# Shaping a two-helix minibinder against a MarR regulator

The surface covered by our binder ran along one helix of the target, across a neighbouring helix end, and out to a strand and loop. That target was a MarR family DNA-binding transcriptional regulator from Microlunatus sagamiharensis, and the binder had 70 residues.

Target sequence: MSSPSVMAEAVRNLRQMILAGEHYRQAFASAAGLGATESQALSYLAVHGDSGQTVLARDLGLTSSASTALVDRLERQGVAERVRHPRDRRRTIVHLTERGLMIVAESQRWLAETMAQVDEGELERVSASLGFIAETLQGRTATGEERHWAGLTHALPA

Starting binder: SEDELIEELERKFRRFLRFFRRYMESYFSSSSSSSSSSSPIRERIIEYTIEFLKELFDRRIKRIKEEYEE

Predicted starting complex, target first:
Amino acid sequence: MSSPSVMAEAVRNLRQMILAGEHYRQAFASAAGLGATESQALSYLAVHGDSGQTVLARDLGLTSSASTALVDRLERQGVAERVRHPRDRRRTIVHLTERGLMIVAESQRWLAETMAQVDEGELERVSASLGFIAETLQGRTATGEERHWAGLTHALPA
Amino acid sequence: SEDELIEELERKFRRFLRFFRRYMESYFSSSSSSSSSSSPIRERIIEYTIEFLKELFDRRIKRIKEEYEE
Repeated sequence: MSSPSVMAEAVRNLRQMILAGEHYRQAFASAAGLGATESQALSYLAVHGDSGQTVLARDLGLTSSASTALVDRLERQGVAERVRHPRDRRRTIVHLTERGLMIVAESQRWLAETMAQVDEGELERVSASLGFIAETLQGRTATGEERHWAGLTHALPA
Repeated sequence: SEDELIEELERKFRRFLRFFRRYMESYFSSSSSSSSSSSPIRERIIEYTIEFLKELFDRRIKRIKEEYEE
């Protein structure tokens, strides 16, 4: 009985991890009563902290009106709120409420429980590998977007 | 002032962390009452989650300082 090559197995495992991660994000967002864009906003705030509404809109690729609608939904759900900028009352900061912070913390706990399944003696090595893979994938994706996936476009028939 | 705002936020955050730690302890108590092998793992998960929250708070303070300087 032959085993698949290590490269084939590694690529399969990476694809499976991406699919599992997408499922996790969707299931967690649904359980928290959040839509996809709302979940993206909470993830952004978990990485960057309180953010100006204009900066949030820019970094999520939203128009001004879409970002206003997003923040309205976040406020209605009680997970974020608008706070006036301390030096410029026309500027709005989006701040996680305690409920929003609980949701983010629950997500972190769940991921920590997932990582706790890794043997303690291997955790550092696994962590380094995950970091490298994530960084490499992110960089390769940005290159693909910059080139508008030129290689893929030429390979596909009209 | 900036200093007064930051001090208030630090107080609120410390209160939240105390609440969250008790919440986590209650969560683990209710989910596995007979597992003796999970105690060191529970503490690790709590510690890592608390550190995550602290890093998030530090980013919030950094951003506030940057906005005051604009």

Structures and binding outcomes alike were computed predictions, not measurements. Every mutation was in the binder, and each variant was built on and compared with the reference, the best design up to that point.

## 1. Ile45His+Tyr68Val

We began on the binder's second helix, where Ile45 rested against target Ala112 and Glu113, and Tyr68 met target Pro86 and Arg87. In this variant, the predicted interaction was weakened. No reliable placement emerged, so the contacts could not tell us why.

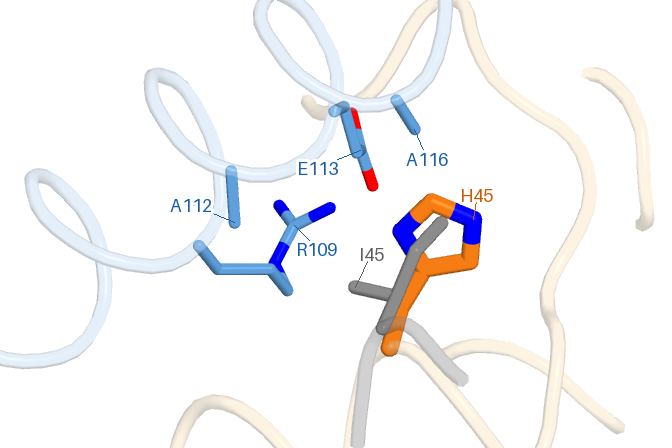
Ile45His near target Ala112 and Glu113, with the old side chain gray, the new one orange and target residues blue. These views use one predicted model apiece and draw its polar contacts as dashes; the discussion ignores those that don't recur across predictions.

## 2. Ile46Thr+Tyr68Trp

Binder Ile46 had no lasting contact, while Tyr68 lay along target Pro86 and Arg87. Against the target, this variant was predicted to outperform the reference, and replaced it. Thr46 stayed uninvolved; Trp68 covered target His85 and Pro86 and kept a backbone hydrogen bond to Arg87. The broader ring plausibly helped, though neither mutation was tested alone.

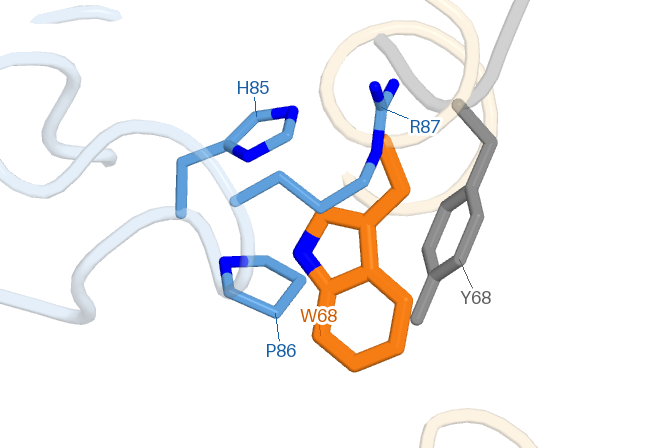
Tyr68Trp with target His85, Pro86 and Arg87.

## 3. Thr49Gln

Thr49, on the second helix, nestled against target Ala105 and Gln108. Given glutamine here, the binder was expected to bind far worse. Gln49 hydrogen-bonded to the backbone of target Ala105 and reached Arg109, but was probably too long for this close approach between helices.

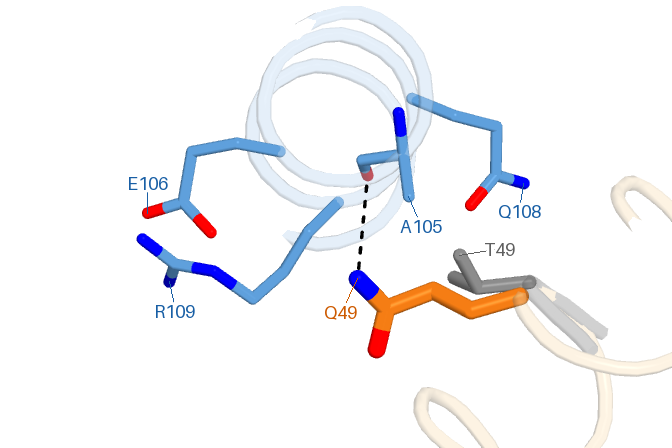
Thr49Gln with target Ala105, Gln108 and Arg109.

## 4. Phe16Asn+Arg63Gln

Phe16, on the first helix, touched target Leu101 and Met102; Arg63 hydrogen-bonded to the backbone of target His48. The pair greatly destabilized the modelled complex. With no dependable pose, we could only suspect the loss of hydrophobic cover, positive charge, or both.

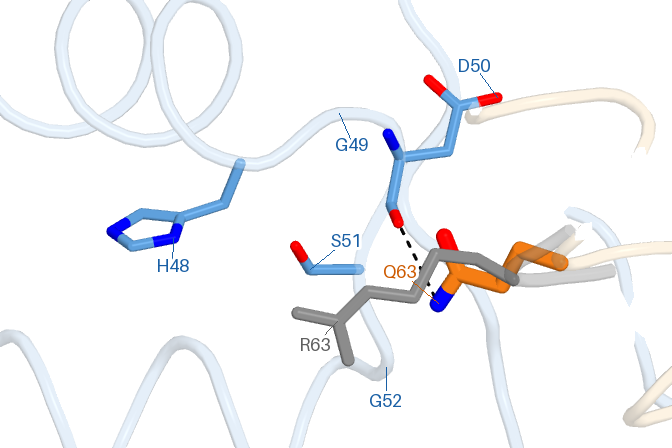
Arg63Gln with target His48, Gly49 and Asp50.

## 5. Leu9Met+Ile64Met

Leu9 touched target His95, and Ile64 touched target Ile93. The predicted interaction was essentially preserved, and the reference stayed. Met9 only grazed His95 and Met64 found no steady partner, suggesting that the original contacts were dispensable.

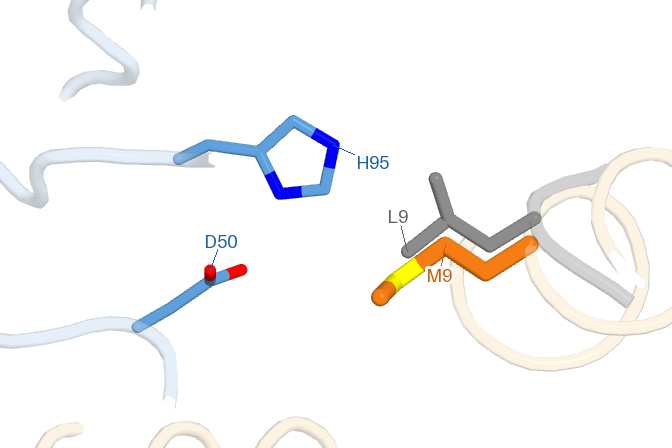
Leu9Met with target Asp50 and His95.

## 6. Arg59Gln

Arg59 hydrogen-bonded to the backbone of target Ala46 and Val47. This variant performed worse than the reference in the prediction. Gln59 merely brushed that region, and binder Arg60 lost its bonds to target His95 and Leu96. Arginine's reach and charge probably suited the carbonyls at this helix end.

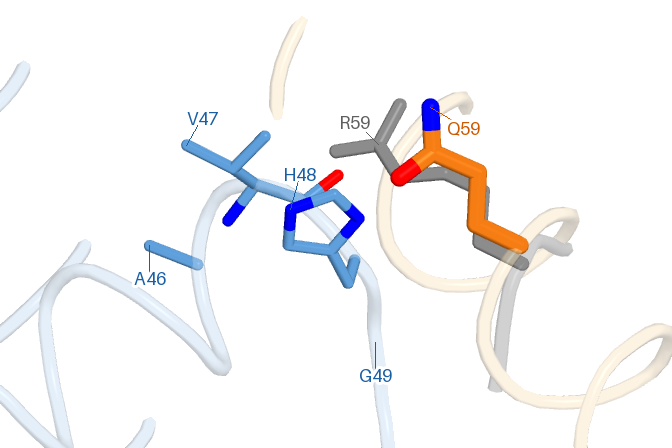
Arg59Gln with target Ala46, Val47 and His48.

## 7. Phe16Val+Met24Tyr

Back on the first helix, Phe16 covered target Leu101 and Met102, and Met24 lay against target Arg109. With these mutations, the binder was expected to bind far worse. Val16 retained its neighbours and Tyr24 bonded to target Glu106 and Arg109, but binder Tyr23 lost its hold on target Met102 and Glu106. Valine may have covered too little, or Tyr24 may have displaced Tyr23.

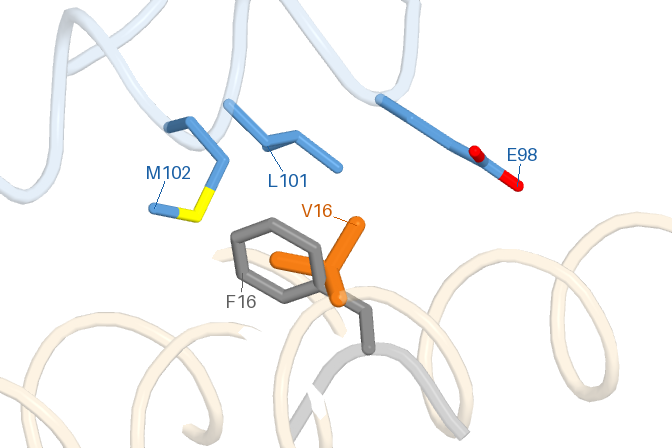
Phe16Val with target Glu98, Leu101 and Met102.

## 8. Tyr23Phe+Trp68Phe

Tyr23 touched target Met102 and hydrogen-bonded to Glu106; Trp68 lay against target His85 and Pro86. The pair was computed to destabilize the complex. Both new rings kept those neighbours, but the bond to Glu106 and the backbone bond to target Arg87 disappeared. Either loss could have mattered.

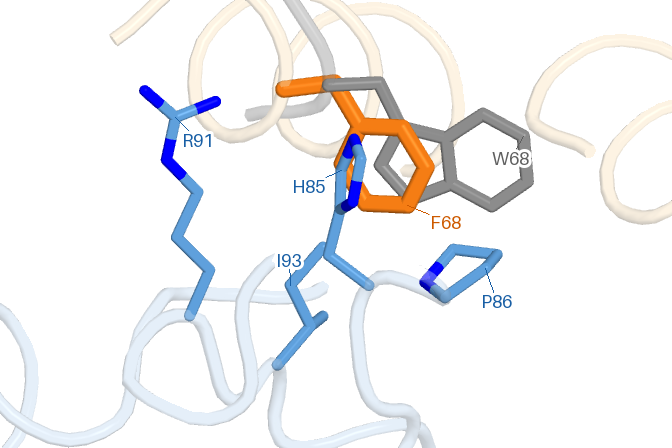
Trp68Phe with target His85 and Pro86.

## 9. Phe16Pro+Tyr27Phe

Phe16 sat against target Leu101 and Met102, while Tyr27 hydrogen-bonded to target Arg109 and Glu113. The predicted interaction was severely weakened, and no trustworthy pose remained. Proline can disrupt a helix and phenylalanine lacks tyrosine's hydroxyl, so both were suspects.

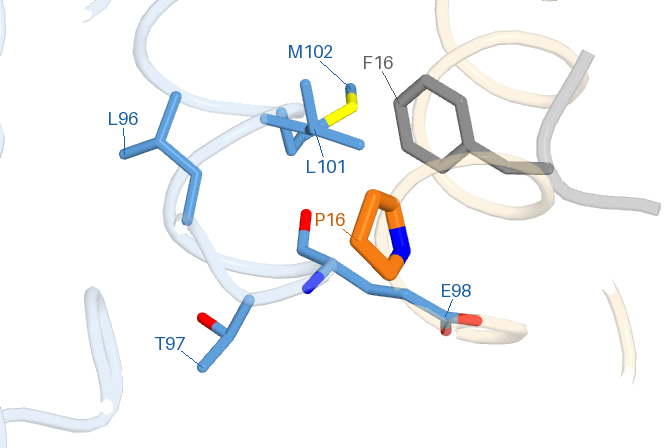
Phe16Pro, with the variant laid onto the earlier pose, near target Leu101 and Met102.

## 10. Glu67Trp

Glu67, near the end of the second helix, touched target Ile93. This variant was predicted to perform better and became the reference. Trp67 spread across target Val83, Arg84, His85, Pro86 and Ile93, and binder Glu70 formed a salt bridge with target Arg91. A ring apparently suited this strand and loop better than a carboxylate did.

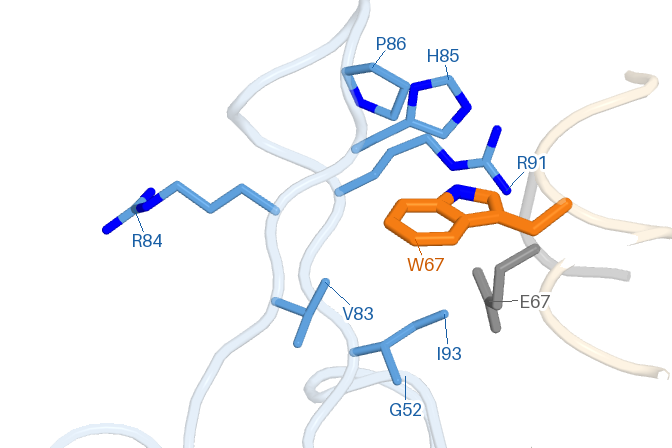
Glu67Trp with target Val83, His85, Pro86 and Ile93.

## 11. Phe52Trp+Arg63Glu

Phe52 contacted target Ala46, Val104 and Gln108; Arg63 bonded to the backbone of target Asp50 and touched Ile93. Given this pair, the binder was expected to bind worse. Trp52 kept the same partners, whereas Glu63 hardly reached its own. Repulsion from Asp50 was plausible, though so was crowding by tryptophan.

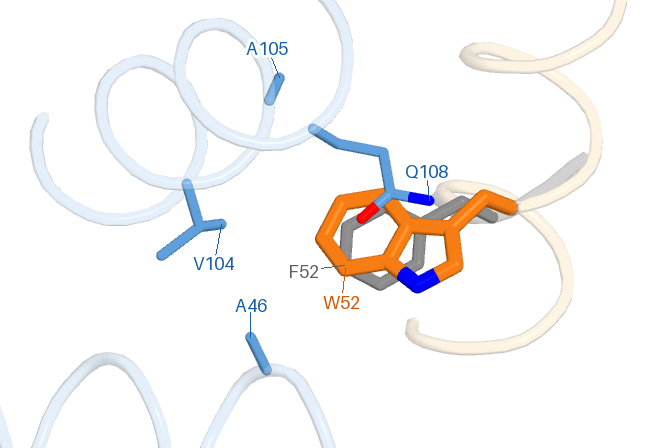
Phe52Trp with target Ala46, Val104 and Gln108.

## 12. Ser39Pro+Arg42Glu

Ser39 and Arg42, at the start of the second helix, had no persistent target contacts. The pair left the modelled complex about as stable, and was not kept. The new residues also stayed clear of the target, which probably explained the tolerance.

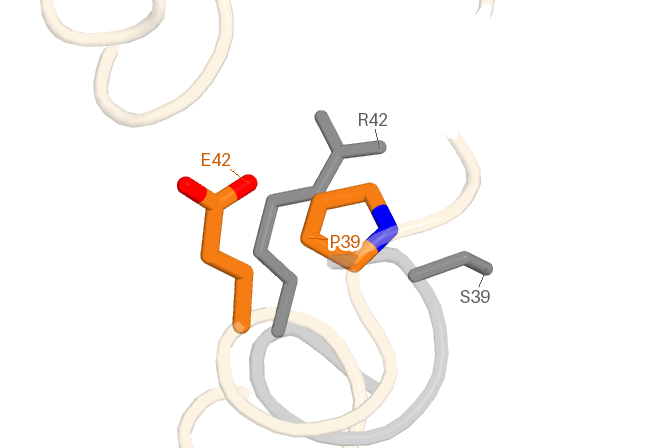
Ser39Pro+Arg42Glu, with no target residue close enough to draw.

## 13. Trp67His

Trp67 spanned target Val83 through Pro86, along with Ile93. With histidine, the predicted interaction was roughly preserved, and the reference retained tryptophan. His67 touched target Arg87 instead, while binder Ile41 picked up target Ala116 and Glu120. Those gains may have compensated, or a smaller ring may have sufficed.

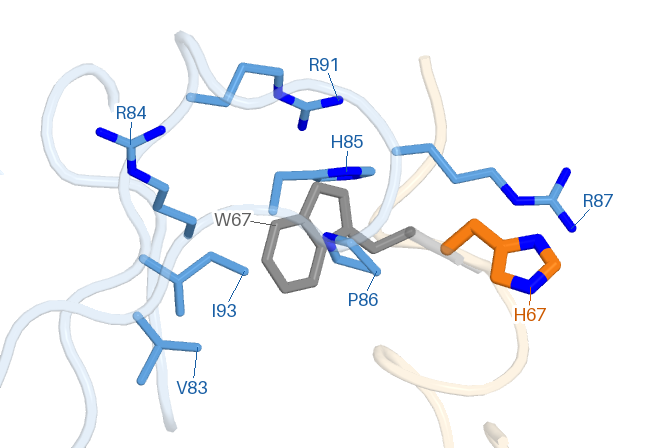
Trp67His with target His85, Pro86, Arg87 and Ile93.

## 14. Leu56Arg+Arg60His

Leu56 touched target Ala46; Arg60 formed a salt bridge with target Asp50, touched His95 and bonded to the Leu96 backbone. This variant was predicted to fare worse than the reference. Arg56 took over the salt bridge and reached target Leu45 and Leu101, while His60 retained only Asp50. Placing charge among hydrophobic residues, or shortening residue 60, may have outweighed the new bonds.

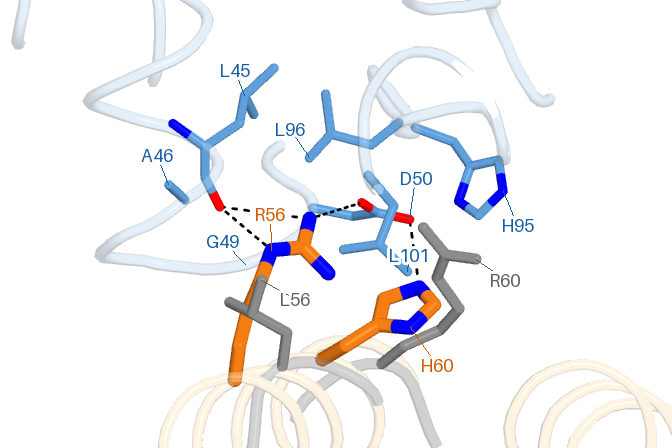
Leu56Arg+Arg60His with target Ala46, Asp50, His95 and Leu101.

## 15. Leu53Ala

Leu53, midway along the second helix, rested on target Leu101 and Ala105. With alanine, the binder was expected to bind far worse. Ala53 made no stable contact, probably leaving a hydrophobic gap that binder Phe13 and Phe52 could not fill despite their new contacts there.

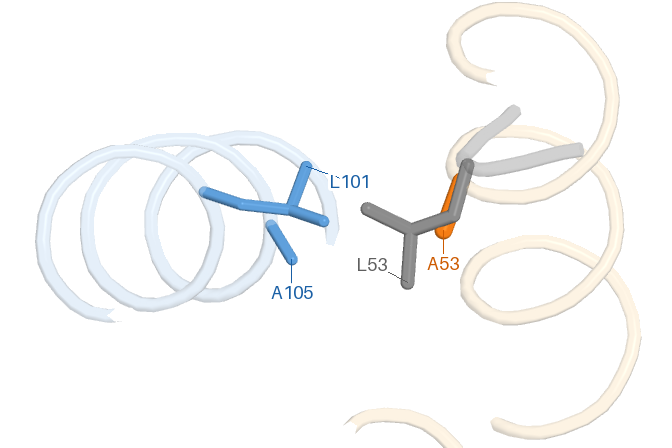
Leu53Ala with target Leu101 and Ala105.

## 16. Tyr27Gln+Trp67Ser

Tyr27 lay against and hydrogen-bonded to target Arg109 and Glu113; Trp67 covered the target's strand and loop around His85. The pair strongly destabilized the predicted complex. Gln27 lost contact, and Ser67 made only hydrogen bonds to His85. Removing rings at both ends of the interface likely cost too much.

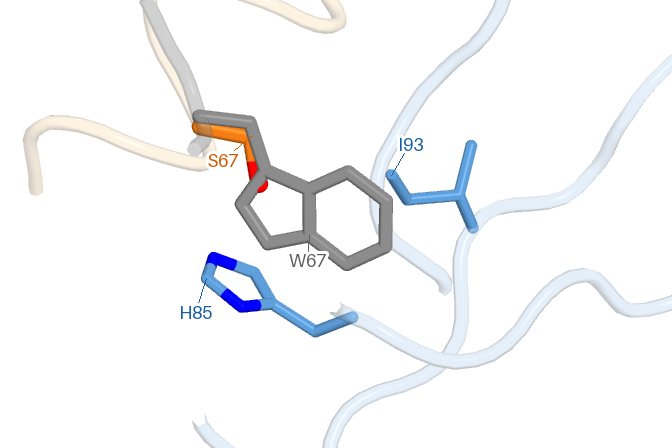
Trp67Ser, with the old binder laid onto the new pose, near target His85 and Ile93.

## 17. Lys12Phe+Leu56Tyr

Lys12 scarcely reached target Glu98, and Leu56 touched only target Ala46. The predicted interaction was strengthened, making this variant the reference. Phe12 settled against Glu98, and Tyr56 covered target Ala46, Gly49, Leu96 and Leu101. Filling that largely nonpolar patch seemed helpful, although either ring could have contributed.

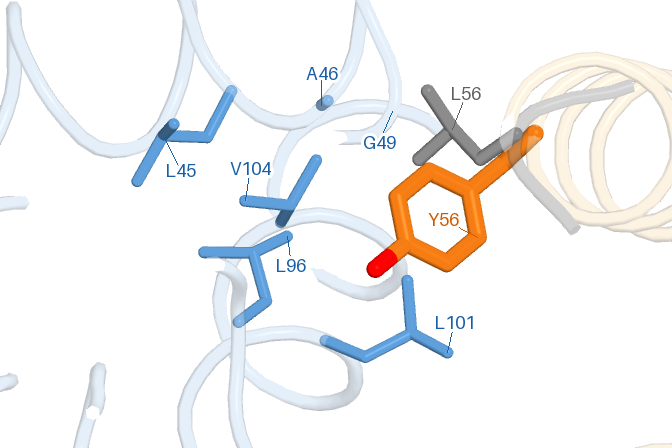
Leu56Tyr with target Ala46, Gly49, Leu96 and Leu101.

## What this target wanted

The best design overall carried Lys12Phe+Ile46Thr+Leu56Tyr+Glu67Trp+Tyr68Trp. It was predicted to bind far better than the start, with a confidently modelled interface.

Final binder: SEDELIEELERFFRRFLRFFRRYMESYFSSSSSSSSSSSPIRERITEYTIEFLKEYFDRRIKRIKEWWEE

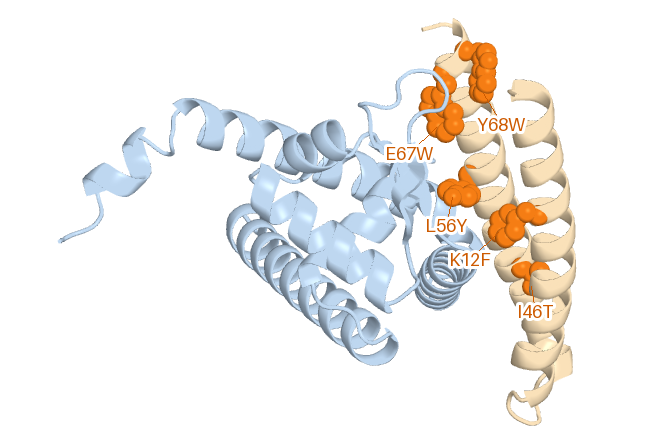
The final complex, with the target pale blue, the binder pale orange and side chains that differ from the start as orange spheres.

So what did the predictions favor? At the centre, they favored hydrophobic cover over target Leu101, Met102 and Ala105, from binder Leu53 and Phe16, beside a compact residue such as Thr49. At the edges, they favored binder Arg59 against the target's backbone at Val47, and a ring at binder position 67, either tryptophan or histidine, against the target's loop.

The evidence for Phe16 came only from paired mutations, as did that for other favored binder residues: aromatics at 12, 56 and 68, hydrogen-bonding tyrosines at 23 and 27 facing target Glu106, Arg109 and Glu113, and arginines at 60 and 63 near target Asp50.

The predictions argued most clearly against shrinking binder Leu53, lengthening Thr49 or trading Arg59 for glutamine. More tentatively, they discouraged stripping interface rings or placing an acid beside target Asp50. New hydrogen bonds alone did not ensure better predicted binding.